# A nanobody against a bacterial secondary thiamine-phosphate synthase enzyme

Target sequence: MAVHGGMLRVETAGDGKIVDLTDGVRSVVRTSGVVRGAATVFARGATVAVTTMEYEPGGVEDLTELLEQLVPRARAWAHSRLNGDTNAHAHVRAALIGPSESVPIVEGELLLGTWQQIVLLDFDDRPRQREVAVQILS

Starting nanobody, numbered sequentially along the chain: QVQLQESGGGLVQPGGSLRLSCAASGSTFRIHEMGWYRQAPGKQRELVAAIFSNGIEIYADSVKGRFTISRDNAKNTVYLQMNSLKPEDTAVYYCTAGYKGEKDLYWGQGTQVTVSS

Computed backbone of the complex, before any changes:
Amino acid sequence: MAVHGGMLRVETAGDGKIVDLTDGVRSVVRTSGVVRGAATVFARGATVAVTTMEYEPGGVEDLTELLEQLVPRARAWAHSRLNGDTNAHAHVRAALIGPSESVPIVEGELLLGTWQQIVLLDFDDRPRQREVAVQILS
Amino acid sequence: QVQLQESGGGLVQPGGSLRLSCAASGSTFRIHEMGWYRQAPGKQRELVAAIFSNGIEIYADSVKGRFTISRDNAKNTVYLQMNSLKPEDTAVYYCTAGYKGEKDLYWGQGTQVTVSS
Repeated sequence: MAVHGGMLRVETAGDGKIVDLTDGVRSVVRTSGVVRGAATVFARGATVAVTTMEYEPGGVEDLTELLEQLVPRARAWAHSRLNGDTNAHAHVRAALIGPSESVPIVEGELLLGTWQQIVLLDFDDRPRQREVAVQILS
Repeated sequence: QVQLQESGGGLVQPGGSLRLSCAASGSTFRIHEMGWYRQAPGKQRELVAAIFSNGIEIYADSVKGRFTISRDNAKNTVYLQMNSLKPEDTAVYYCTAGYKGEKDLYWGQGTQVTVSS
């Protein structure tokens, strides 16, 4: 029986970690045998997000620095005050970017640009083992 | 070209455990993905688990929570710890390897796992 979806298991270390999921998602697509459809990539967690970007050190650094400027860790967050935690920035960052992407499948391949990777962003301030669901719709 | 040598298959009772090993040799530079597929009689080969050079692991839904893939980068060896085995897990298990940028996987010869009382 062909697999129509899969679970990626990702170990992240520290906050702000950005991980390239593209080859993992491609493997799920390959195993599914789907020629035309869509792959939905969903990260489970309130402090994680999924987007596409060019995955290279400069872009990762730039995005990380911009998120710190716009949604800084060191701010008097209501969430932190009310809940007694230190990761309010992670919740806000995750909500701003969103937990999922949908990528078309055409001729058995993800319809991605040459410099376009699917990435997980883990904003939590502790190492985490994250699950990313990949659902194949045809 | 990479060569893959599986070991650890055998006969086990339901609920039991086995650990499969696969050592890669030859052209092992730039191996990006190693994993396990299985094929039961009359069925198509299916992914069981895979691990990537960046540490991402994939599991089929049927084995999630019961099987764990791991690797020893120094030895170019991948392991599959199979716990809570069921008769449905009976199959030939194939080690696979993939290079970055290549579509096709390289395959080992397979090792039989039989779960039966």

All structures and binding effects described here were computed, and only experiments could confirm them.

## CDR1 and CDR2 beside the target's helix and strands

The first candidate was Glu33His + Asn54Arg. The binder's Glu33 (CDR1) formed a salt bridge with target Arg30, and Asn54 (CDR2) hydrogen-bonded to the backbone of target Asp20. The modelled interface deteriorated severely, leaving no reliable pose, so the starting nanobody remained the parent sequence. Histidine gives up the charge that complemented Arg30, and arginine may be too long for the backbone bond.

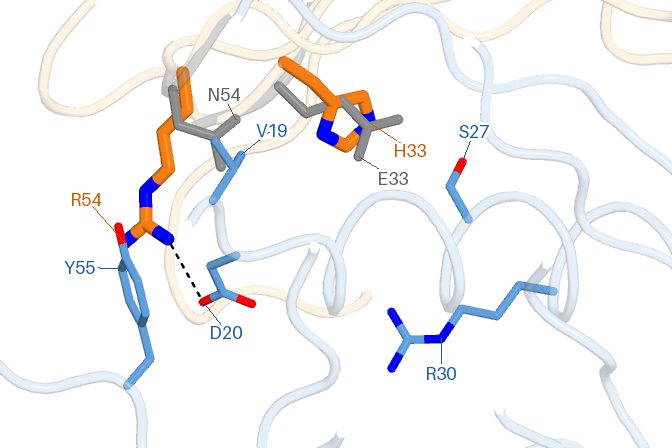
Glu33His + Asn54Arg, with old side chains gray, new ones orange and target residues, including Asp20 and Arg30, blue. Each close-up shows one of several predicted models, with close polar atoms joined by dashes; the text goes by what most predictions agree on, which may be fewer bonds.

Ile56Leu + Glu57Asp altered CDR2, where Ile56 packed against target Leu8, Val19 and Leu21, and Glu57 lay against target Arg9, backbone bonded to backbone. Predicted binding was essentially unchanged, and neither mutation was kept. Leucine lost Val19 and aspartate lost the packing on Arg9, but the hydrophobic character and backbone bond survived, which probably sufficed.

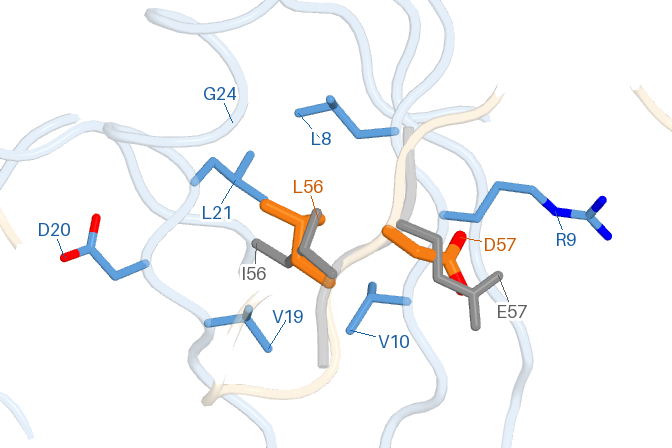
Ile56Leu + Glu57Asp near target Leu8, Arg9, Val19 and Leu21.

Next came Asn54Tyr + Glu57Val, at the residues bonded to target Asp20 and Arg9. This candidate was predicted to bind far worse and could not be placed with confidence. Valine can still make backbone bonds, so the trouble may have been the lost negative charge beside Arg9, the bulky tyrosine, or both.

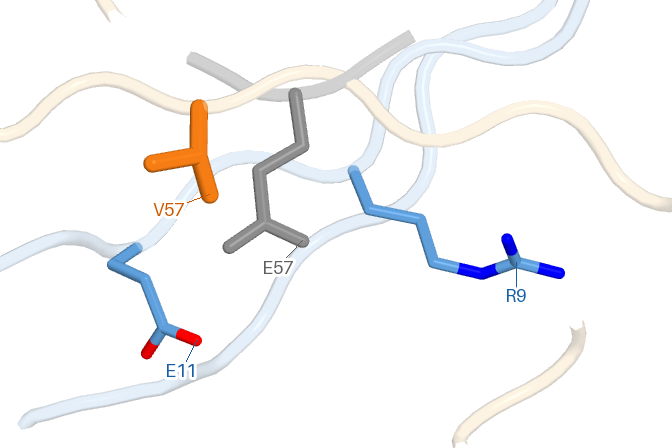
Glu57Val beside target Arg9 and Glu11.

Ile56Asn + Lys103Asn replaced the isoleucine on the target's Leu8, Val19 and Leu21, and a CDR3 lysine that paired with target Glu109. The modelled interface deteriorated sharply, with no dependable pose. A polar amide on that hydrophobic patch was the likelier culprit, since the patch offers little to repay the loss of its bound water.

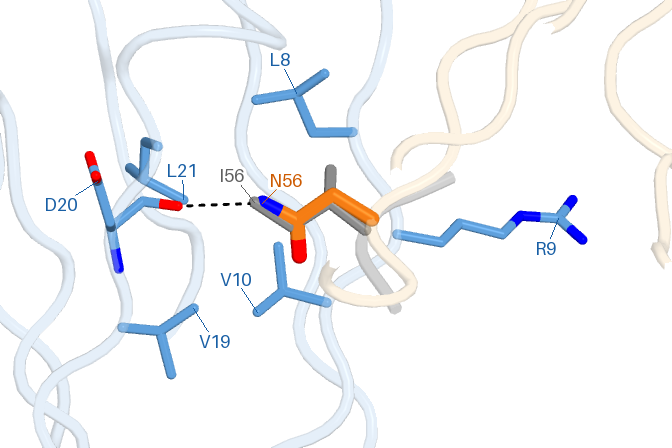
Ile56Asn among target Leu8, Val10, Val19 and Leu21.

## Position 105 and the helix face

In His32Tyr + Leu105Asp, the original CDR1 histidine hydrogen-bonded to target Asp23, and the CDR3 leucine rested on target Arg30. Predicted binding was much worse, and no convincing complex emerged. Although aspartate might seem a natural partner for arginine, it removes nonpolar packing, while tyrosine may have been too large beside Asp23.

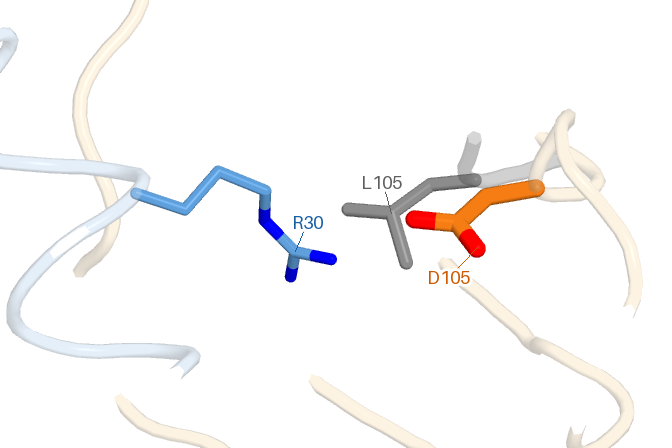
Leu105Asp next to target Arg30.

Asn54Tyr + Leu105Phe put aromatic rings in place of the binder's contacts with the Asp20 backbone and Arg30. It was predicted to bind worse. Phe105 still packed on target Arg30, but Tyr54 only grazed Asp20 and Asp23, and the binder's Ile56 lost target Leu8 and Val19. Losing the asparagine's hydrogen bond may have loosened CDR2.

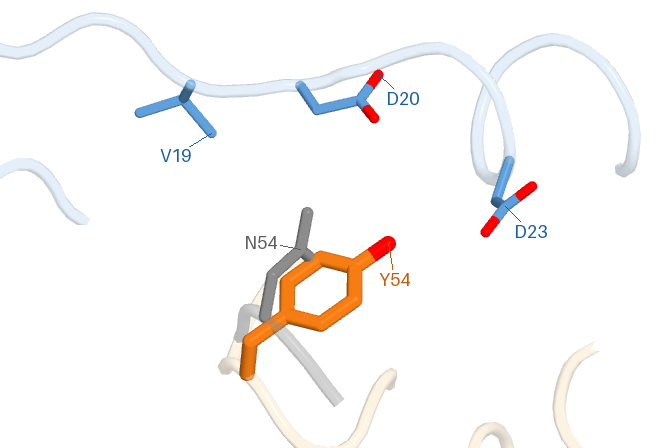
Asn54Tyr near target Val19, Asp20 and Asp23.

## CDR2 along the target's Met7–Arg9 strand

Tyr59Lys changed a CDR2 residue that made a backbone hydrogen bond with target Met7 and packed on Arg9. The modelled interface improved, and this became the parent sequence. Lys59 itself hardly touched Met7, so local contacts did not explain the gain. Elsewhere, the binder's Lys100 gained a salt bridge to target Asp20, and Gly101 and Lys103 made backbone-mediated bonds to target Asp23 and Arg30. A small shift in pose may have favored CDR3.

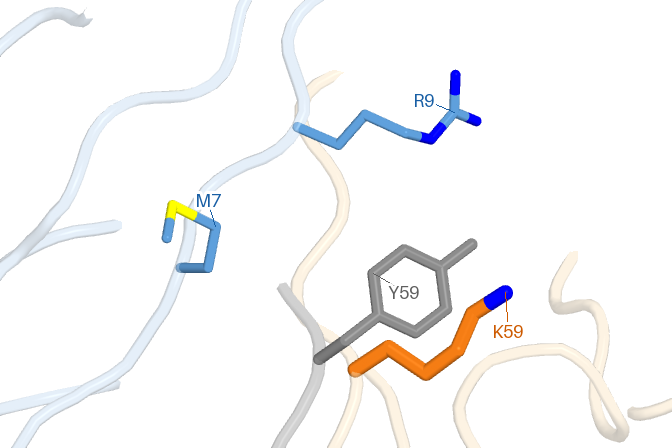
Tyr59Lys beside target Met7 and Arg9.

His32Asn + Ile58Val + Lys103Thr shortened three side chains. His32 had touched target Asp23, Ile58 (CDR2) had packed on target Leu8 and Gly24, and Lys103 had contacted target Arg30 and Glu109. Predicted binding was worse, and the parent sequence stayed. Asn32 bonded to Asp23 and Val58 kept its partners, but Thr103 only brushed Arg30 and the Lys100 bridge moved from target Asp20 to Asp23. Those CDR3 changes may have been the cost.

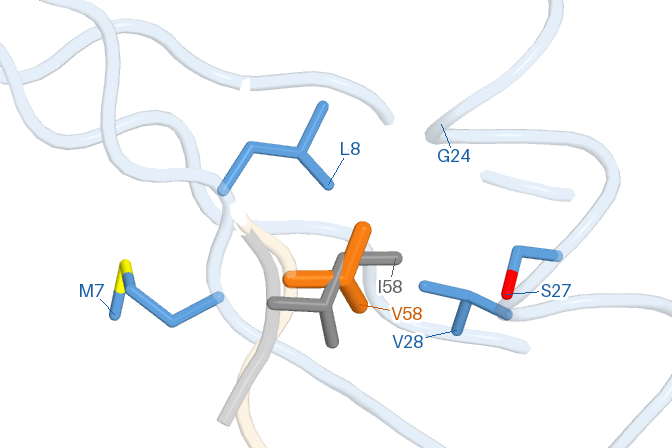
Ile58Val among target Leu8, Gly24, Ser27 and Val28.

Ile58Ser, on its own, replaced the side chain lying between target Leu8 and Gly24. The modelled interface deteriorated. Serine scarcely reached target Met7 and Leu8, and the binder's Lys100 lost its bridge to Asp20. A small polar residue probably left this space between strand and helix underfilled.

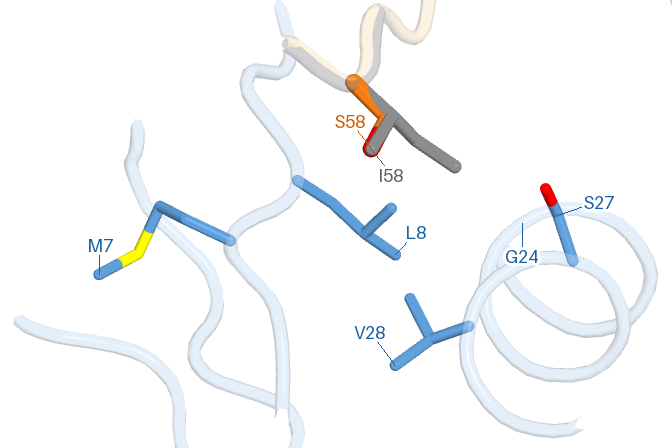
Ile58Ser near target Met7, Leu8 and Gly24.

Phe52Ser + Gly55Tyr altered two CDR2 residues, a ring lying on target Asp23 and Gly24 and a glycine just within reach of target Arg9. The candidate was predicted to bind far worse. Ser52 made only a glancing contact with Asp23, and Tyr55 added nothing at Arg9. Serine probably uncovered the helix face, and replacing glycine may have strained the turn.

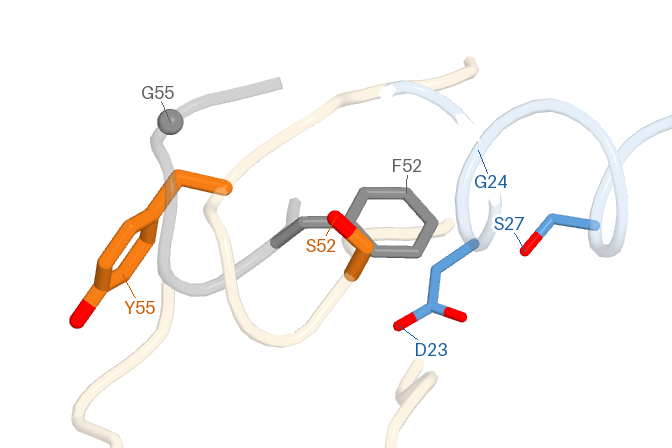
Phe52Ser + Gly55Tyr with target Asp23, Gly24 and Ser27.

Ile58Val + Lys59Tyr + Lys103Thr revisited the isoleucine on target Leu8 and Gly24, the lysine skimming Met7, and the lysine at Arg30 and Glu109. Predicted to bind better, it became the parent sequence. Tyr59 recovered its Met7 backbone bond and Arg9 packing, Val58 kept its partners, and Thr103 touched Arg30 only lightly. The binder's His32 and framework Leu47 gained hydrogen bonds to target Asp23 and Thr31. Val58 and Thr103 had fared worse alongside Lys59 and Asn32, so their value apparently depended on context, perhaps on the restored strand pairing.

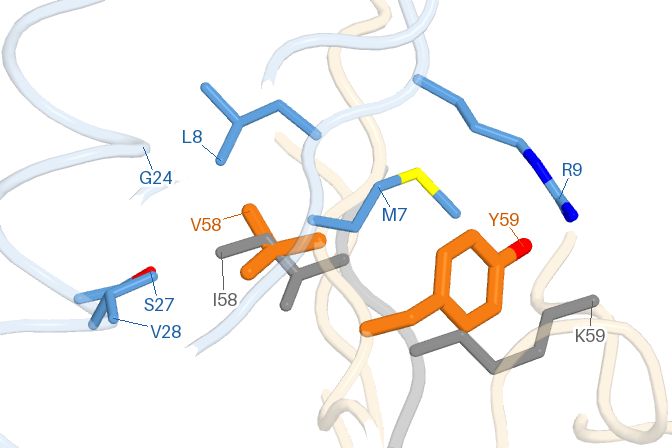
Ile58Val + Lys59Tyr with target Met7, Leu8, Arg9 and Gly24.

## The helix from Asp23 to Arg30 and the neighboring patch

Phe52Lys + Glu57Asp replaced the ring now covering target Asp23, Gly24 and Ser27, and the glutamate backbone-bonded to target Arg9. The modelled interface deteriorated drastically, with no trustworthy pose. Asp57 had been tolerated earlier, which pointed toward Lys52. Even near Asp23, a flexible charged chain is probably a poor cover for glycine.

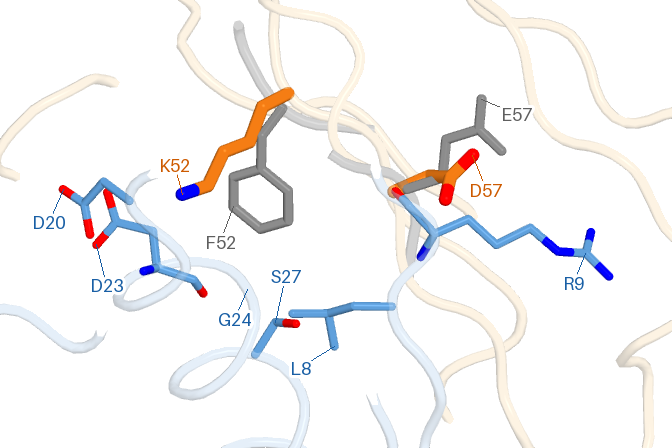
Phe52Lys + Glu57Asp laid onto the parent sequence's pose, near target Arg9, Asp23 and Gly24.

Phe52Ser + Ile56Trp changed that same ring along with the isoleucine on target Leu8, Val19 and Leu21. Predicted binding fell steeply, and the pose was uncertain. Serine was probably too small for the helix face, and tryptophan may have overfilled the patch.

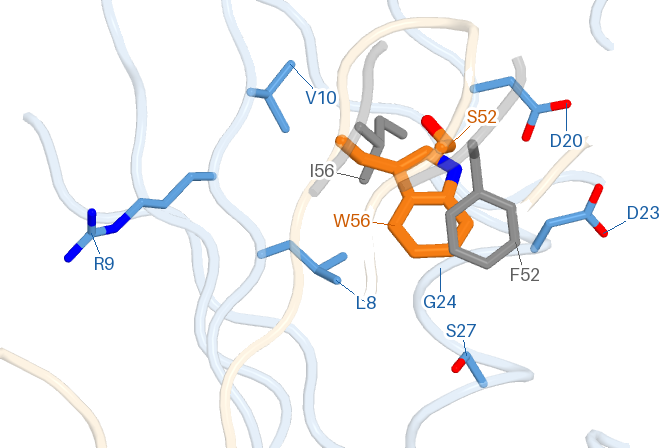
Ile56Trp + Phe52Ser near target Leu8, Val10, Asp23 and Gly24.

Both residues changed in Glu33Tyr + Leu105Trp had engaged target Arg30, by salt bridge and packing respectively. This candidate was predicted to bind much worse. Neither ring held a stable contact with the target, suggesting that aromatic bulk could not stand in for the charge pair and compact leucine.

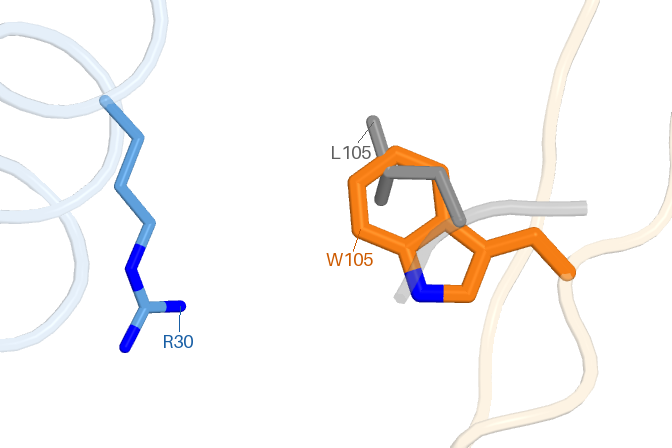
Leu105Trp beside target Arg30.

Phe52Leu + Asn54Arg + Tyr59Gly spanned CDR2, whose original residues met the target's helix, Asp20 backbone and Met7–Arg9 strand respectively. The modelled interface deteriorated greatly, and no pose was credible. Arginine may again have disrupted the Asp20 bond, and glycine may have made the strand too flexible. Leucine's own effect could not be separated.

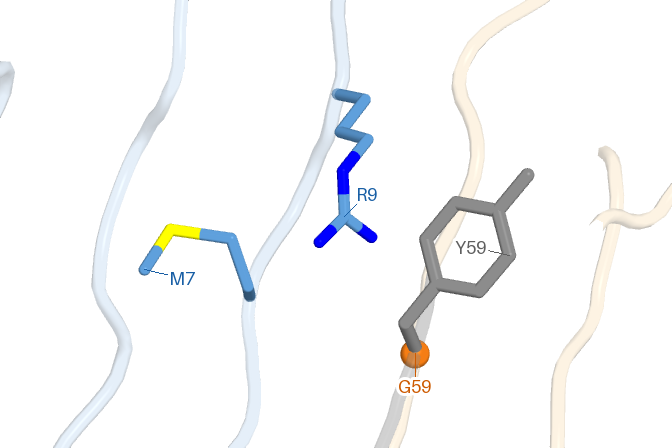
Tyr59Gly beside target Met7 and Arg9.

His32Asn + Phe52Ile changed the histidine bonded to target Asp23 and the ring on Asp23, Gly24 and Ser27. The modelled interface improved, and both mutations entered the parent sequence. Asn32 kept the hydrogen bond, and Ile52 still covered Asp23 and Gly24. The binder's Glu33, Tyr37 and Ile56 picked up target Ser27, Thr31 and Val10 respectively, although Tyr59 lost its Arg9 packing. The smaller side chains may have let the surfaces settle closer.

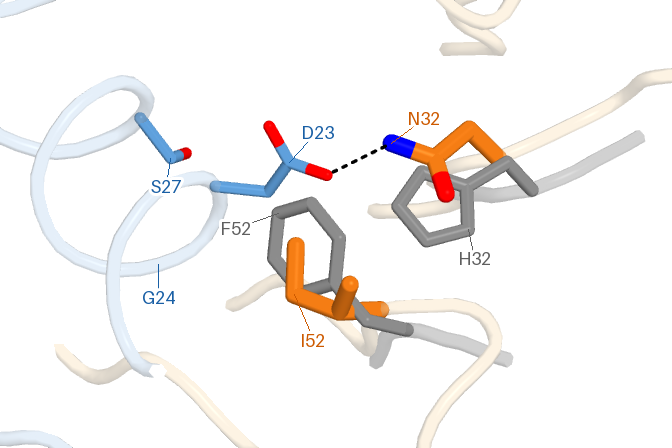
Phe52Ile + His32Asn against target Asp23, Gly24 and Ser27.

Ile52Thr + Ile56Lys replaced the isoleucines on target Asp23 and Gly24 and on target Leu8, Val10, Val19 and Leu21. Predicted binding was far worse, without a reliable pose. Both mutations brought polarity to packing sites, and burying lysine's charge was probably especially costly.

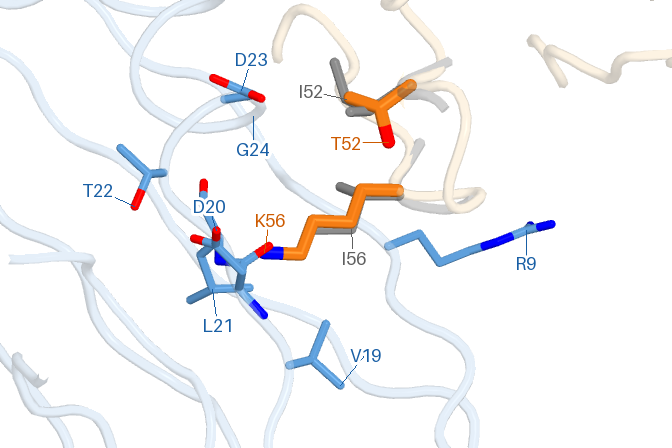
Ile56Lys + Ile52Thr laid onto the parent sequence's pose, near target Val19, Leu21, Asp23 and Gly24.

In Val58Thr + Glu102Tyr, the valine had packed on target Leu8, Gly24 and Ser27, while the CDR3 glutamate had only grazed target Arg30. The modelled interface deteriorated badly. Thr58 retained just Leu8, and Tyr102 found no lasting partner. Threonine matches valine in shape, so its hydroxyl may have been unwelcome, though losing a negative charge near Arg30 could also have mattered.

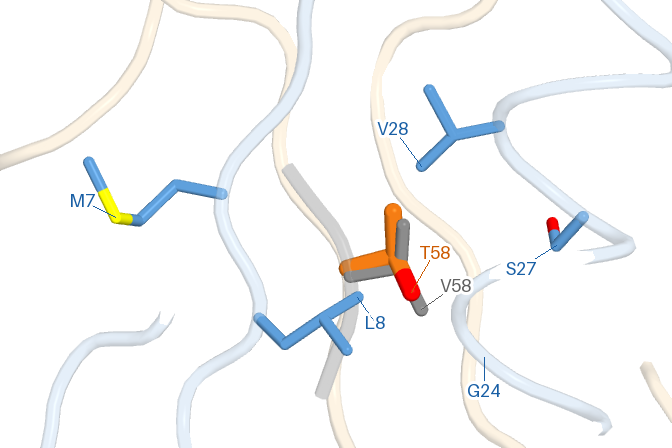
Val58Thr among target Leu8, Gly24, Ser27 and Val28.

## What the target wants from a binder

The best design carried His32Asn + Phe52Ile + Ile58Val + Lys103Thr. It had a confidently modelled interface and was predicted to bind far better than the starting nanobody.

Its sequence: QVQLQESGGGLVQPGGSLRLSCAASGSTFRINEMGWYRQAPGKQRELVAAIISNGIEVYADSVKGRFTISRDNAKNTVYLQMNSLKPEDTAVYYCTAGYKGETDLYWGQGTQVTVSS

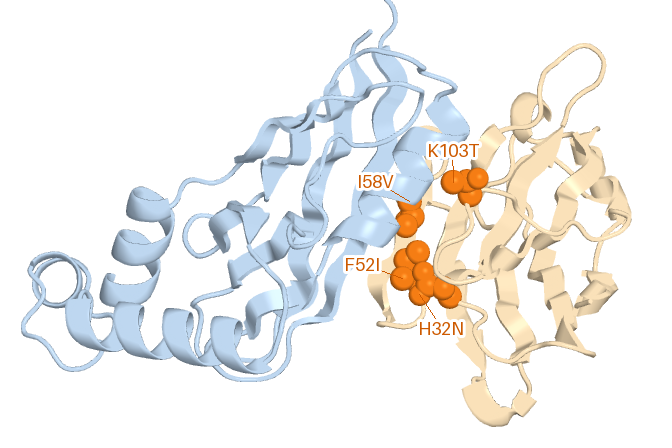
The final complex, with the target pale blue, the binder pale orange and side chains that differ from the start as orange spheres.

The predictions favor a compact hydrophobic center in CDR2: Ile52 over target Asp23 and Gly24, isoleucine or leucine at 56 on the Leu8–Leu21 patch, and valine or isoleucine at 58 between strand and helix. Beside these, the binder's Glu57 and Tyr59 pair with the backbone of target Arg9 and Met7, although position 59 also accepted lysine.

Around that center, they favor matched polar groups: Asn54 for the target's Asp20 backbone, Asn32 and Lys100 for Asp23, and acidic Glu33 for Arg30 and Ser27. The binder's Leu105 packs on Arg30, and framework Tyr37 and Leu47 cover target Thr31. The salt bridge to target Glu109 appeared dispensable.

They argue against polar or charged side chains at binder positions 52, 56 and 58, bulky replacements for Asn54, and loss of the acid at 33. Most mutations were tested in combination, so these preferences are largely inferred.